# Designing a minibinder for the Mei2 RRM domain

The target is the RRM domain of meiosis protein Mei2 from Schizosaccharomyces pombe: RYLFVTNLPRIVPYATLLELFSKLGDVKGIDTSSLSTDGICIVAFFDIRQAIQAAKSLRSQRFFNDRLLYFQFCQR

The starting binder has 70 residues: SNQDQEDIAQIHRMFSEVRAHGLDAQDAMAYVREEAAKINGDGVVTFDQSKVLMKEALRVGIERKAAAAQ

Backbone model:
Amino acid sequence: RYLFVTNLPRIVPYATLLELFSKLGDVKGIDTSSLSTDGICIVAFFDIRQAIQAAKSLRSQRFFNDRLLYFQFCQR
Amino acid sequence: SNQDQEDIAQIHRMFSEVRAHGLDAQDAMAYVREEAAKINGDGVVTFDQSKVLMKEALRVGIERKAAAAQ
């Protein structure tokens, strides 16, 4: 149900994160409490299975001015 | 929901503990990703498994930091 996203810029607008992760699936919420300190956010999906498949295509793409993001999926 | 709030709070406590030991949360998450792939080929684990892996990442990180200080 959760996606841990790492290697994020420490300053990213919430709307930008929402737009990015909404492409992966139906986003329930995004927790940014660890963003400025660690470059990590936690994305909650209603159904993560679609997000897992979409994220496989995003794994090698560059974001935020030449960054590779890393994804860890957590199912129930 | 209350379960989501509790889950997220647990994760933040684990990240805070990593930082409290002077460790990098990015390195801890790299460990979690690497070990999750050993459990399942697609790297998808349960939330309970992710908590176990985060605790292991913390233990390994503390051990490696202590060894480097020798």

The site centres on the target's β-sheet, which presents Tyr2, Phe4, Asp31, Ile42 and the strand from Tyr70 to Cys74. Beside it lies a polar target loop containing Ser34, Thr37 and Asp38. The binder covers this surface with three helices and a connecting loop.

All structures and binding outcomes here are computational estimates, and none has been measured. Each design is compared with the parent sequence, the best one up to that point.

## Helix 1 and the connecting loop

Binder Asp7 rests against target Tyr2 and hydrogen-bonds to it. What does Asp7Ile do?

Predicted affinity decreases, and the binder can no longer be placed reliably. Isoleucine's side chain cannot form the hydrogen bond, which may explain the loss. The parent sequence keeps Asp7.

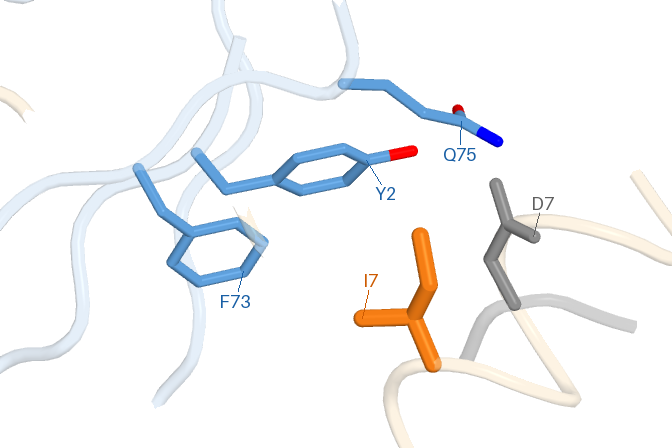
Asp7Ile is shown near target Tyr2, Phe73 and Gln75, with the old side chain gray, the new one orange and target residues blue. Throughout, dashed lines are the polar contacts of just the one model drawn; the description keeps to bonds found in a majority of the models.

Next door, binder Ile8 touches target Asp31. Does rearranging its carbons with Ile8Leu matter?

Predicted affinity hardly moves. Leucine reaches target Ile42 as well as Asp31, but the two isomers seem to fill this space about equally well, and Ile8 stays.

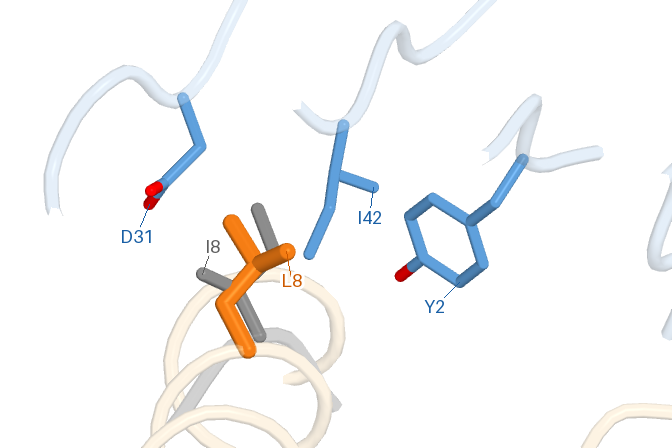
Ile8Leu is shown with target Tyr2, Asp31 and Ile42.

What if Asp7Trp replaces the binder's hydrogen-bonding aspartate with a large aromatic ring beside target Tyr2?

This mutation is expected to hurt and is dropped. No dependable binding arrangement emerges. As with isoleucine, a greasier side chain appears to be a poor substitute for a carboxylate that can accept a hydrogen bond.

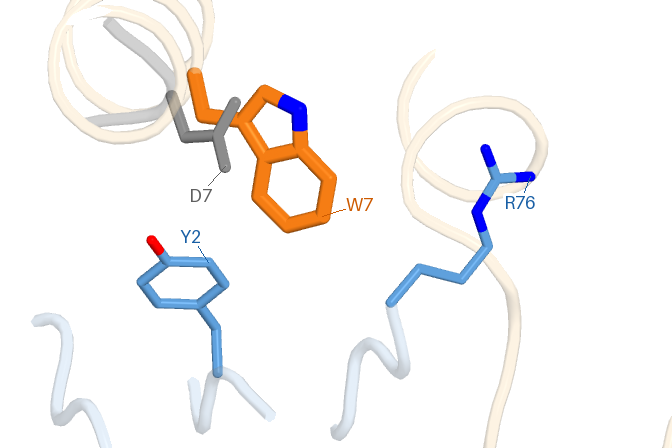
Asp7Trp appears beside target Tyr2 and Arg76.

In the binder's loop, Val44 nestles against target Ile52, Phe73 and Gln75. What follows from trimming it with Val44Ala?

Predicted affinity holds steady, and the mutation is not kept. Alanine touches only Gln75, while binder Asp7 gains a salt bridge to target Arg1. That gain may offset the lost packing, or the packing may contribute little.

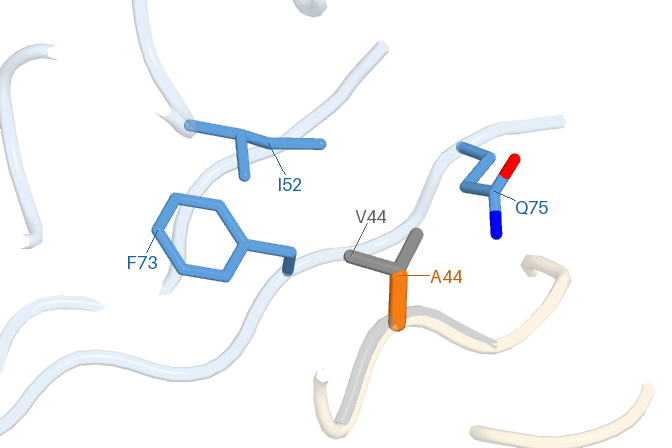
Val44Ala is drawn with target Ile52, Phe73 and Gln75.

## The helices and the borders of the sheet

Binder Gln26 hydrogen-bonds to the backbone of target Asn7, Asp38 and Gly39, while binder Ala36 only grazes target Gln72. How does Gln26Arg/Ala36Ile fare?

Predicted affinity decreases, the binder's placement becomes uncertain, and both mutations are discarded. Arginine may not fit where the glutamine amide does, or isoleucine may crowd the interface. The design cannot separate these possibilities.

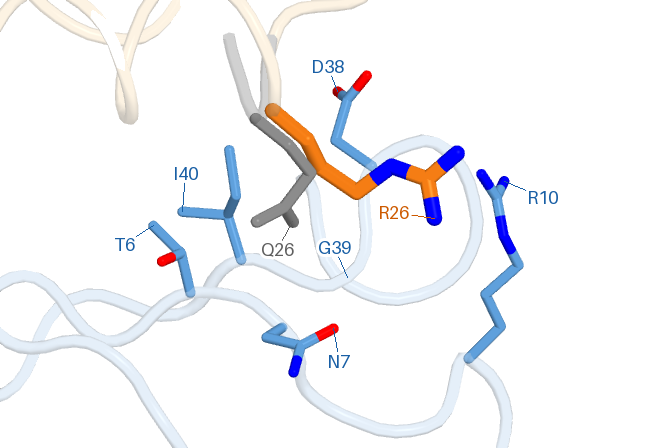
Gln26Arg is shown among target Thr6, Asn7, Asp38 and Gly39.

Binder Thr46 makes only glancing contact with target Cys74, Gln75 and Arg76. What happens when Thr46Ser removes its methyl group?

Little change in binding is expected, so Thr46 remains. Serine still brushes Cys74 and Gln75, suggesting that the methyl does little at this edge.

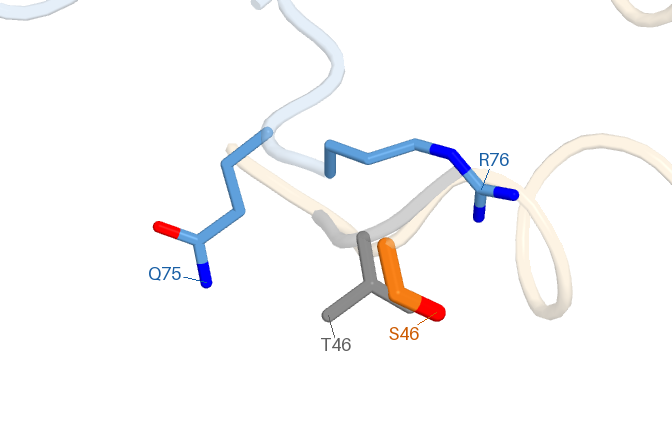
Thr46Ser appears near target Gln75 and Arg76.

Binder Phe47, in helix 3, lies against target Tyr2 and Cys74, and its backbone hydrogen-bonds to that of target Gln75. What is the effect of Phe47Lys?

Predicted affinity decreases sharply, and the design is set aside with no reliable model of its complex. The likely cost is trading a broad nonpolar ring for a flexible, positively charged chain on a hydrophobic patch close to target Arg76.

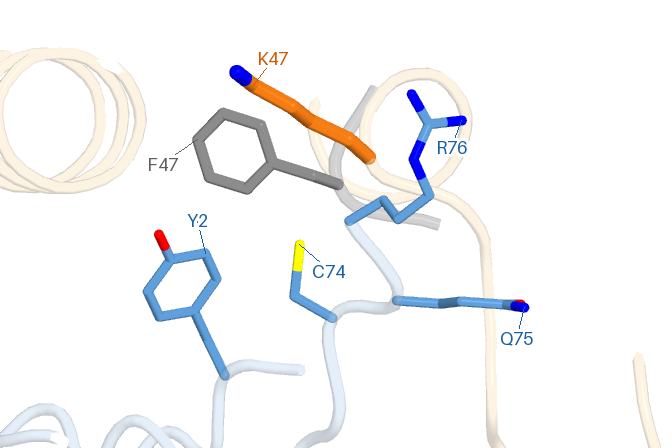
Phe47Lys is drawn with target Tyr2, Cys74, Gln75 and Arg76.

Across the site, binder Arg19 leans on target Thr37 and Asp38 and forms a salt bridge with the latter. What about Arg19Leu?

The mutation is expected to hurt, and it leaves the binding arrangement in doubt. Leucine is shorter and uncharged, so it probably suits this acidic loop poorly. Arg19 is retained.

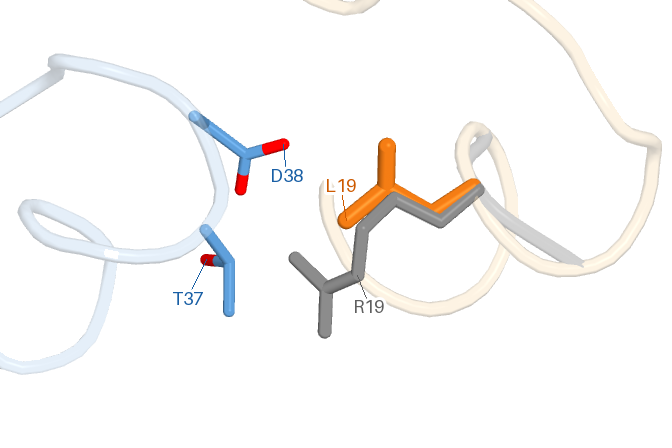
Arg19Leu is laid onto the earlier design's pose, beside target Thr37 and Asp38.

Binder Arg33 hydrogen-bonds to target Thr6 and lies along Tyr70 and Gln72, while binder Val44 meets target Ile52, Phe73 and Gln75. Where does Arg33Pro/Val44Asp lead?

It brings a large decrease in predicted affinity, with no trustworthy placement, and neither mutation is kept. Proline removes the arginine side chain and may distort helix 2, while aspartate puts a charge beside nonpolar residues. Either or both could be responsible.

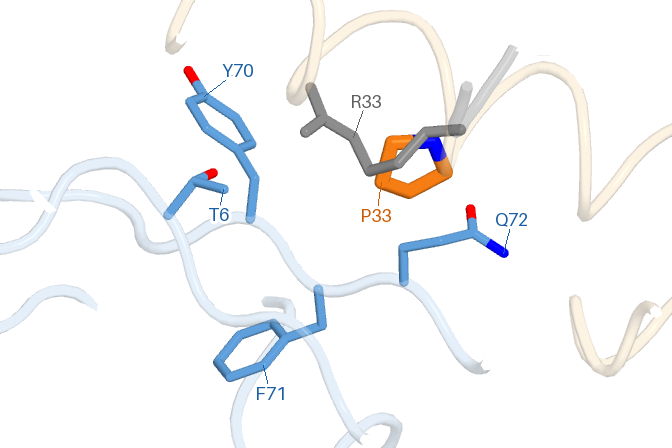
Arg33Pro is shown with target Thr6, Tyr70, Phe71 and Gln72.

Return to binder Phe47, with its ring on target Tyr2 and Cys74. How does Phe47Leu compare with the parent sequence?

Predicted affinity is about the same, so Phe47 stays. Leucine touches target Tyr2, Phe4, Cys74 and Arg76, although the backbone hydrogen bond to Gln75 is lost. Set beside the lysine result, this suggests that hydrophobic bulk matters more here than aromaticity.

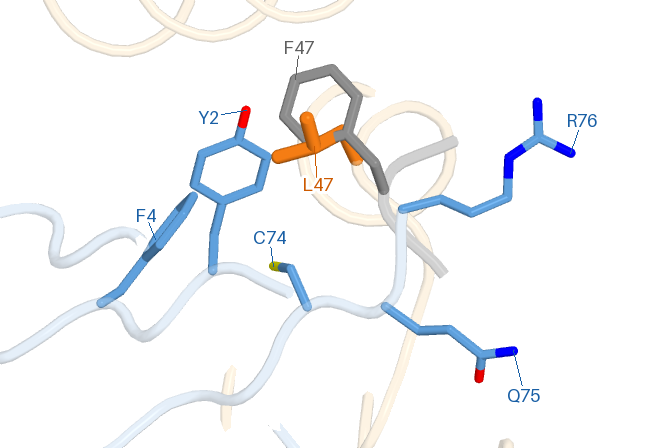
Phe47Leu appears among target Tyr2, Phe4, Cys74, Gln75 and Arg76.

Binder His12 contacts target Asp31, Ser33 and Ser34, hydrogen-bonding to Asp31 and Ser34. Binder Gly43 offers a backbone hydrogen bond to target Gln72. What does His12Asn/Gly43Met do?

Predicted affinity increases, and this design becomes the parent sequence. Asn12 preserves the hydrogen bonds with less bulk. Met43 keeps the Gln72 bond, reaches target Arg59 and Phe73, and pairs its backbone with that of Phe73.

Elsewhere, binder Asp7, Arg19 and Gln26 gain interactions with target Arg76, Thr37 and Thr6, respectively, while binder Val32 and Val44 lose their packing against target Gln72 and Gln75. A neater polar fit at position 12 or the added loop contacts could explain the gain, but this design isolates neither.

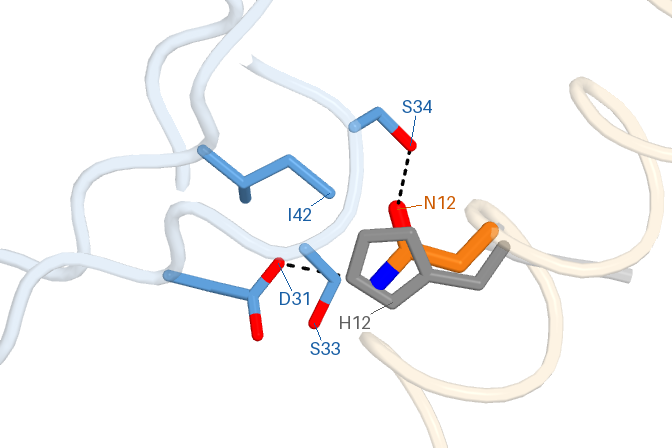
His12Asn is drawn with target Asp31, Ser33, Ser34 and Ile42.

## Helix 3 over the sheet's aromatic residues

Binder Ser50 scarcely reaches target Phe4 and Cys74. Does adding a methyl group through Ser50Thr make a difference?

It is expected to help, and Thr50 joins the parent sequence. Threonine now sits against Phe4, and binder Val44 regains contact with target Gln75. The methyl plausibly fills a small gap beside the aromatic ring.

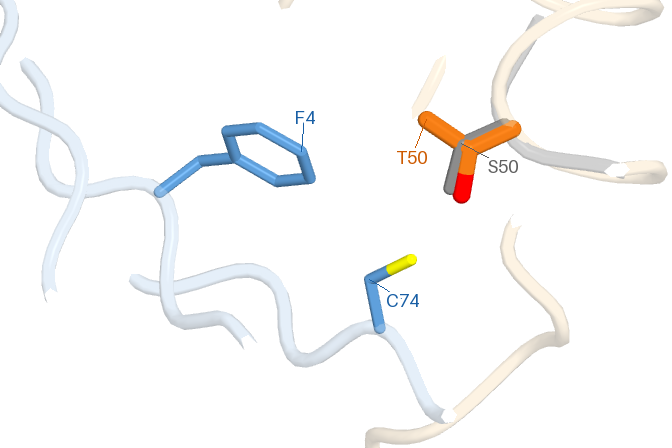
Ser50Thr is shown beside target Phe4 and Cys74.

Binder Phe47 now touches target Tyr2, Cys74 and Arg76 and still bonds to the Gln75 backbone. What does Phe47Lys do in this setting?

Predicted affinity decreases again, though less steeply, and Phe47 is retained. Lysine keeps the Cys74 contact and the backbone bond but loses Tyr2 and Arg76. This supports the idea that the position needs a nonpolar side chain covering Tyr2.

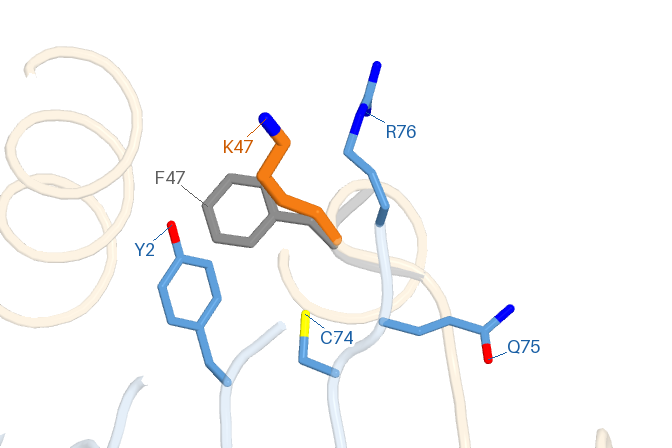
Phe47Lys appears with target Tyr2, Cys74, Gln75 and Arg76.

## The start of helix 1 and the connecting loop

Binder Gln5 has no lasting contact with the target. What comes of adding a positive charge with Gln5Arg?

Predicted affinity is essentially unchanged, and Gln5 stays. Arginine finds no stable partner either, presumably because the position lies too far from the target.

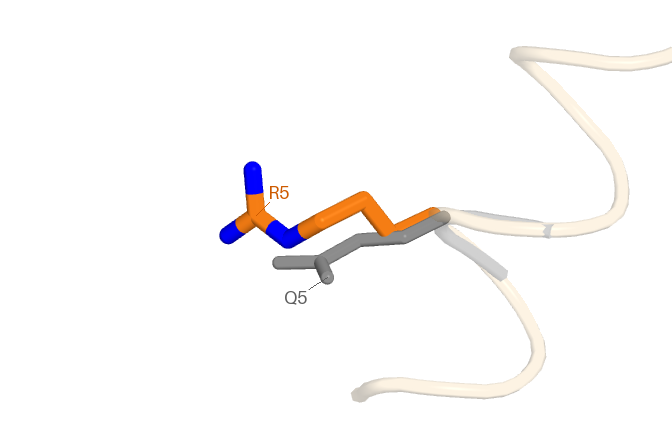
Gln5Arg is shown with no target residue close enough to draw.

Binder Asp7 now touches target Tyr2 and Arg76, with a hydrogen bond to the first and a salt bridge to the second. What if Asp7Glu lengthens it?

The mutation is expected to be neutral and is not adopted. Glutamate keeps the Tyr2 interactions but lets go of Arg76. Binder Val32 regains target Gln72, while binder Asp4 and Met43 lose some contacts. Given the isoleucine and tryptophan results, a carboxylate bonded to Tyr2 seems more important than the salt bridge.

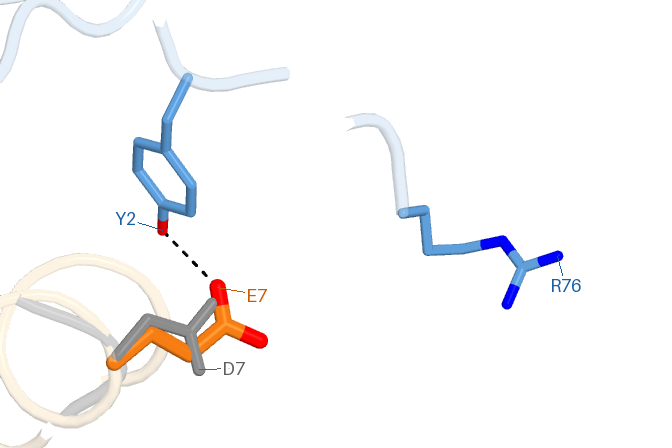
Asp7Glu is drawn beside target Tyr2 and Arg76.

Binder Met43 lies against target Arg59, Phe71 and Phe73, with backbone hydrogen bonds to Gln72 and Phe73. What happens when Met43Gly restores the original residue?

Predicted affinity increases, making this the new parent sequence. Glycine retains only the Gln72 bond. Binder Val32 regains target Gln72, binder Val45 loses a backbone bond to target Phe73, and the backbone bond of binder Phe47 shifts from target Gln75 to Arg76.

These contacts do not readily explain the gain, though glycine may let the loop settle with less strain. The result suggests that Asn12 drove the earlier paired improvement, with the caveat that Thr50 has arrived since.

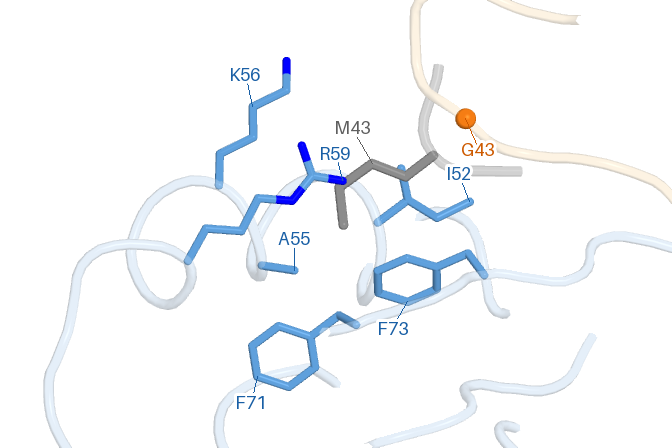
Met43Gly is shown near target Ile52, Arg59, Phe71 and Phe73.

## The whole interface

The best design overall carries His12Asn/Ser50Thr, and its predicted affinity is far above that of the start: SNQDQEDIAQINRMFSEVRAHGLDAQDAMAYVREEAAKINGDGVVTFDQTKVLMKEALRVGIERKAAAAQ

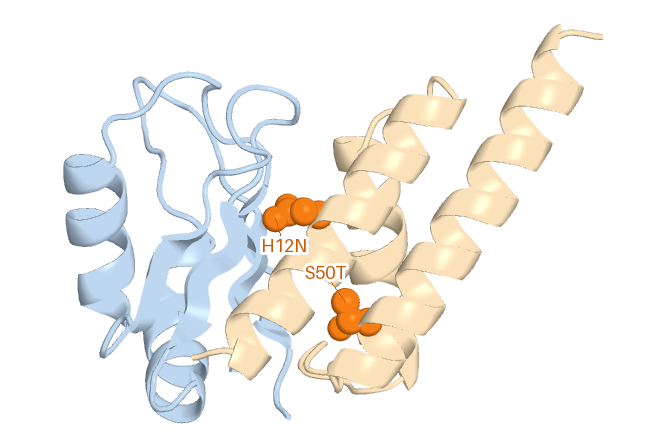
The final complex is shown with the target pale blue, the binder pale orange and the side chains that differ from the start as orange spheres.

What, then, does this target want from a binder? The predictions favor nonpolar cover over its sheet. Binder Ile11, Met29 and Thr50 meet target Phe4, and a sizeable hydrophobic residue at binder position 47, phenylalanine or leucine, covers target Tyr2 and Cys74.

Around that core, they favor matched polar groups: an acid at binder position 7 for target Tyr2, a compact asparagine at 12 for target Asp31 and Ser34, and arginine at 19 for target Asp38. Binder Gln26 and Arg33 also look worth keeping, although each is changed only alongside another mutation. In the binder's loop, glycine is preferred to methionine at 43, while smaller side chains are tolerated at 44 and 46.

The predictions argue against lysine at binder position 47 and hydrophobic replacements at 7 or 19. Less certainly, they also argue against proline within helix 2 and an acid at 44.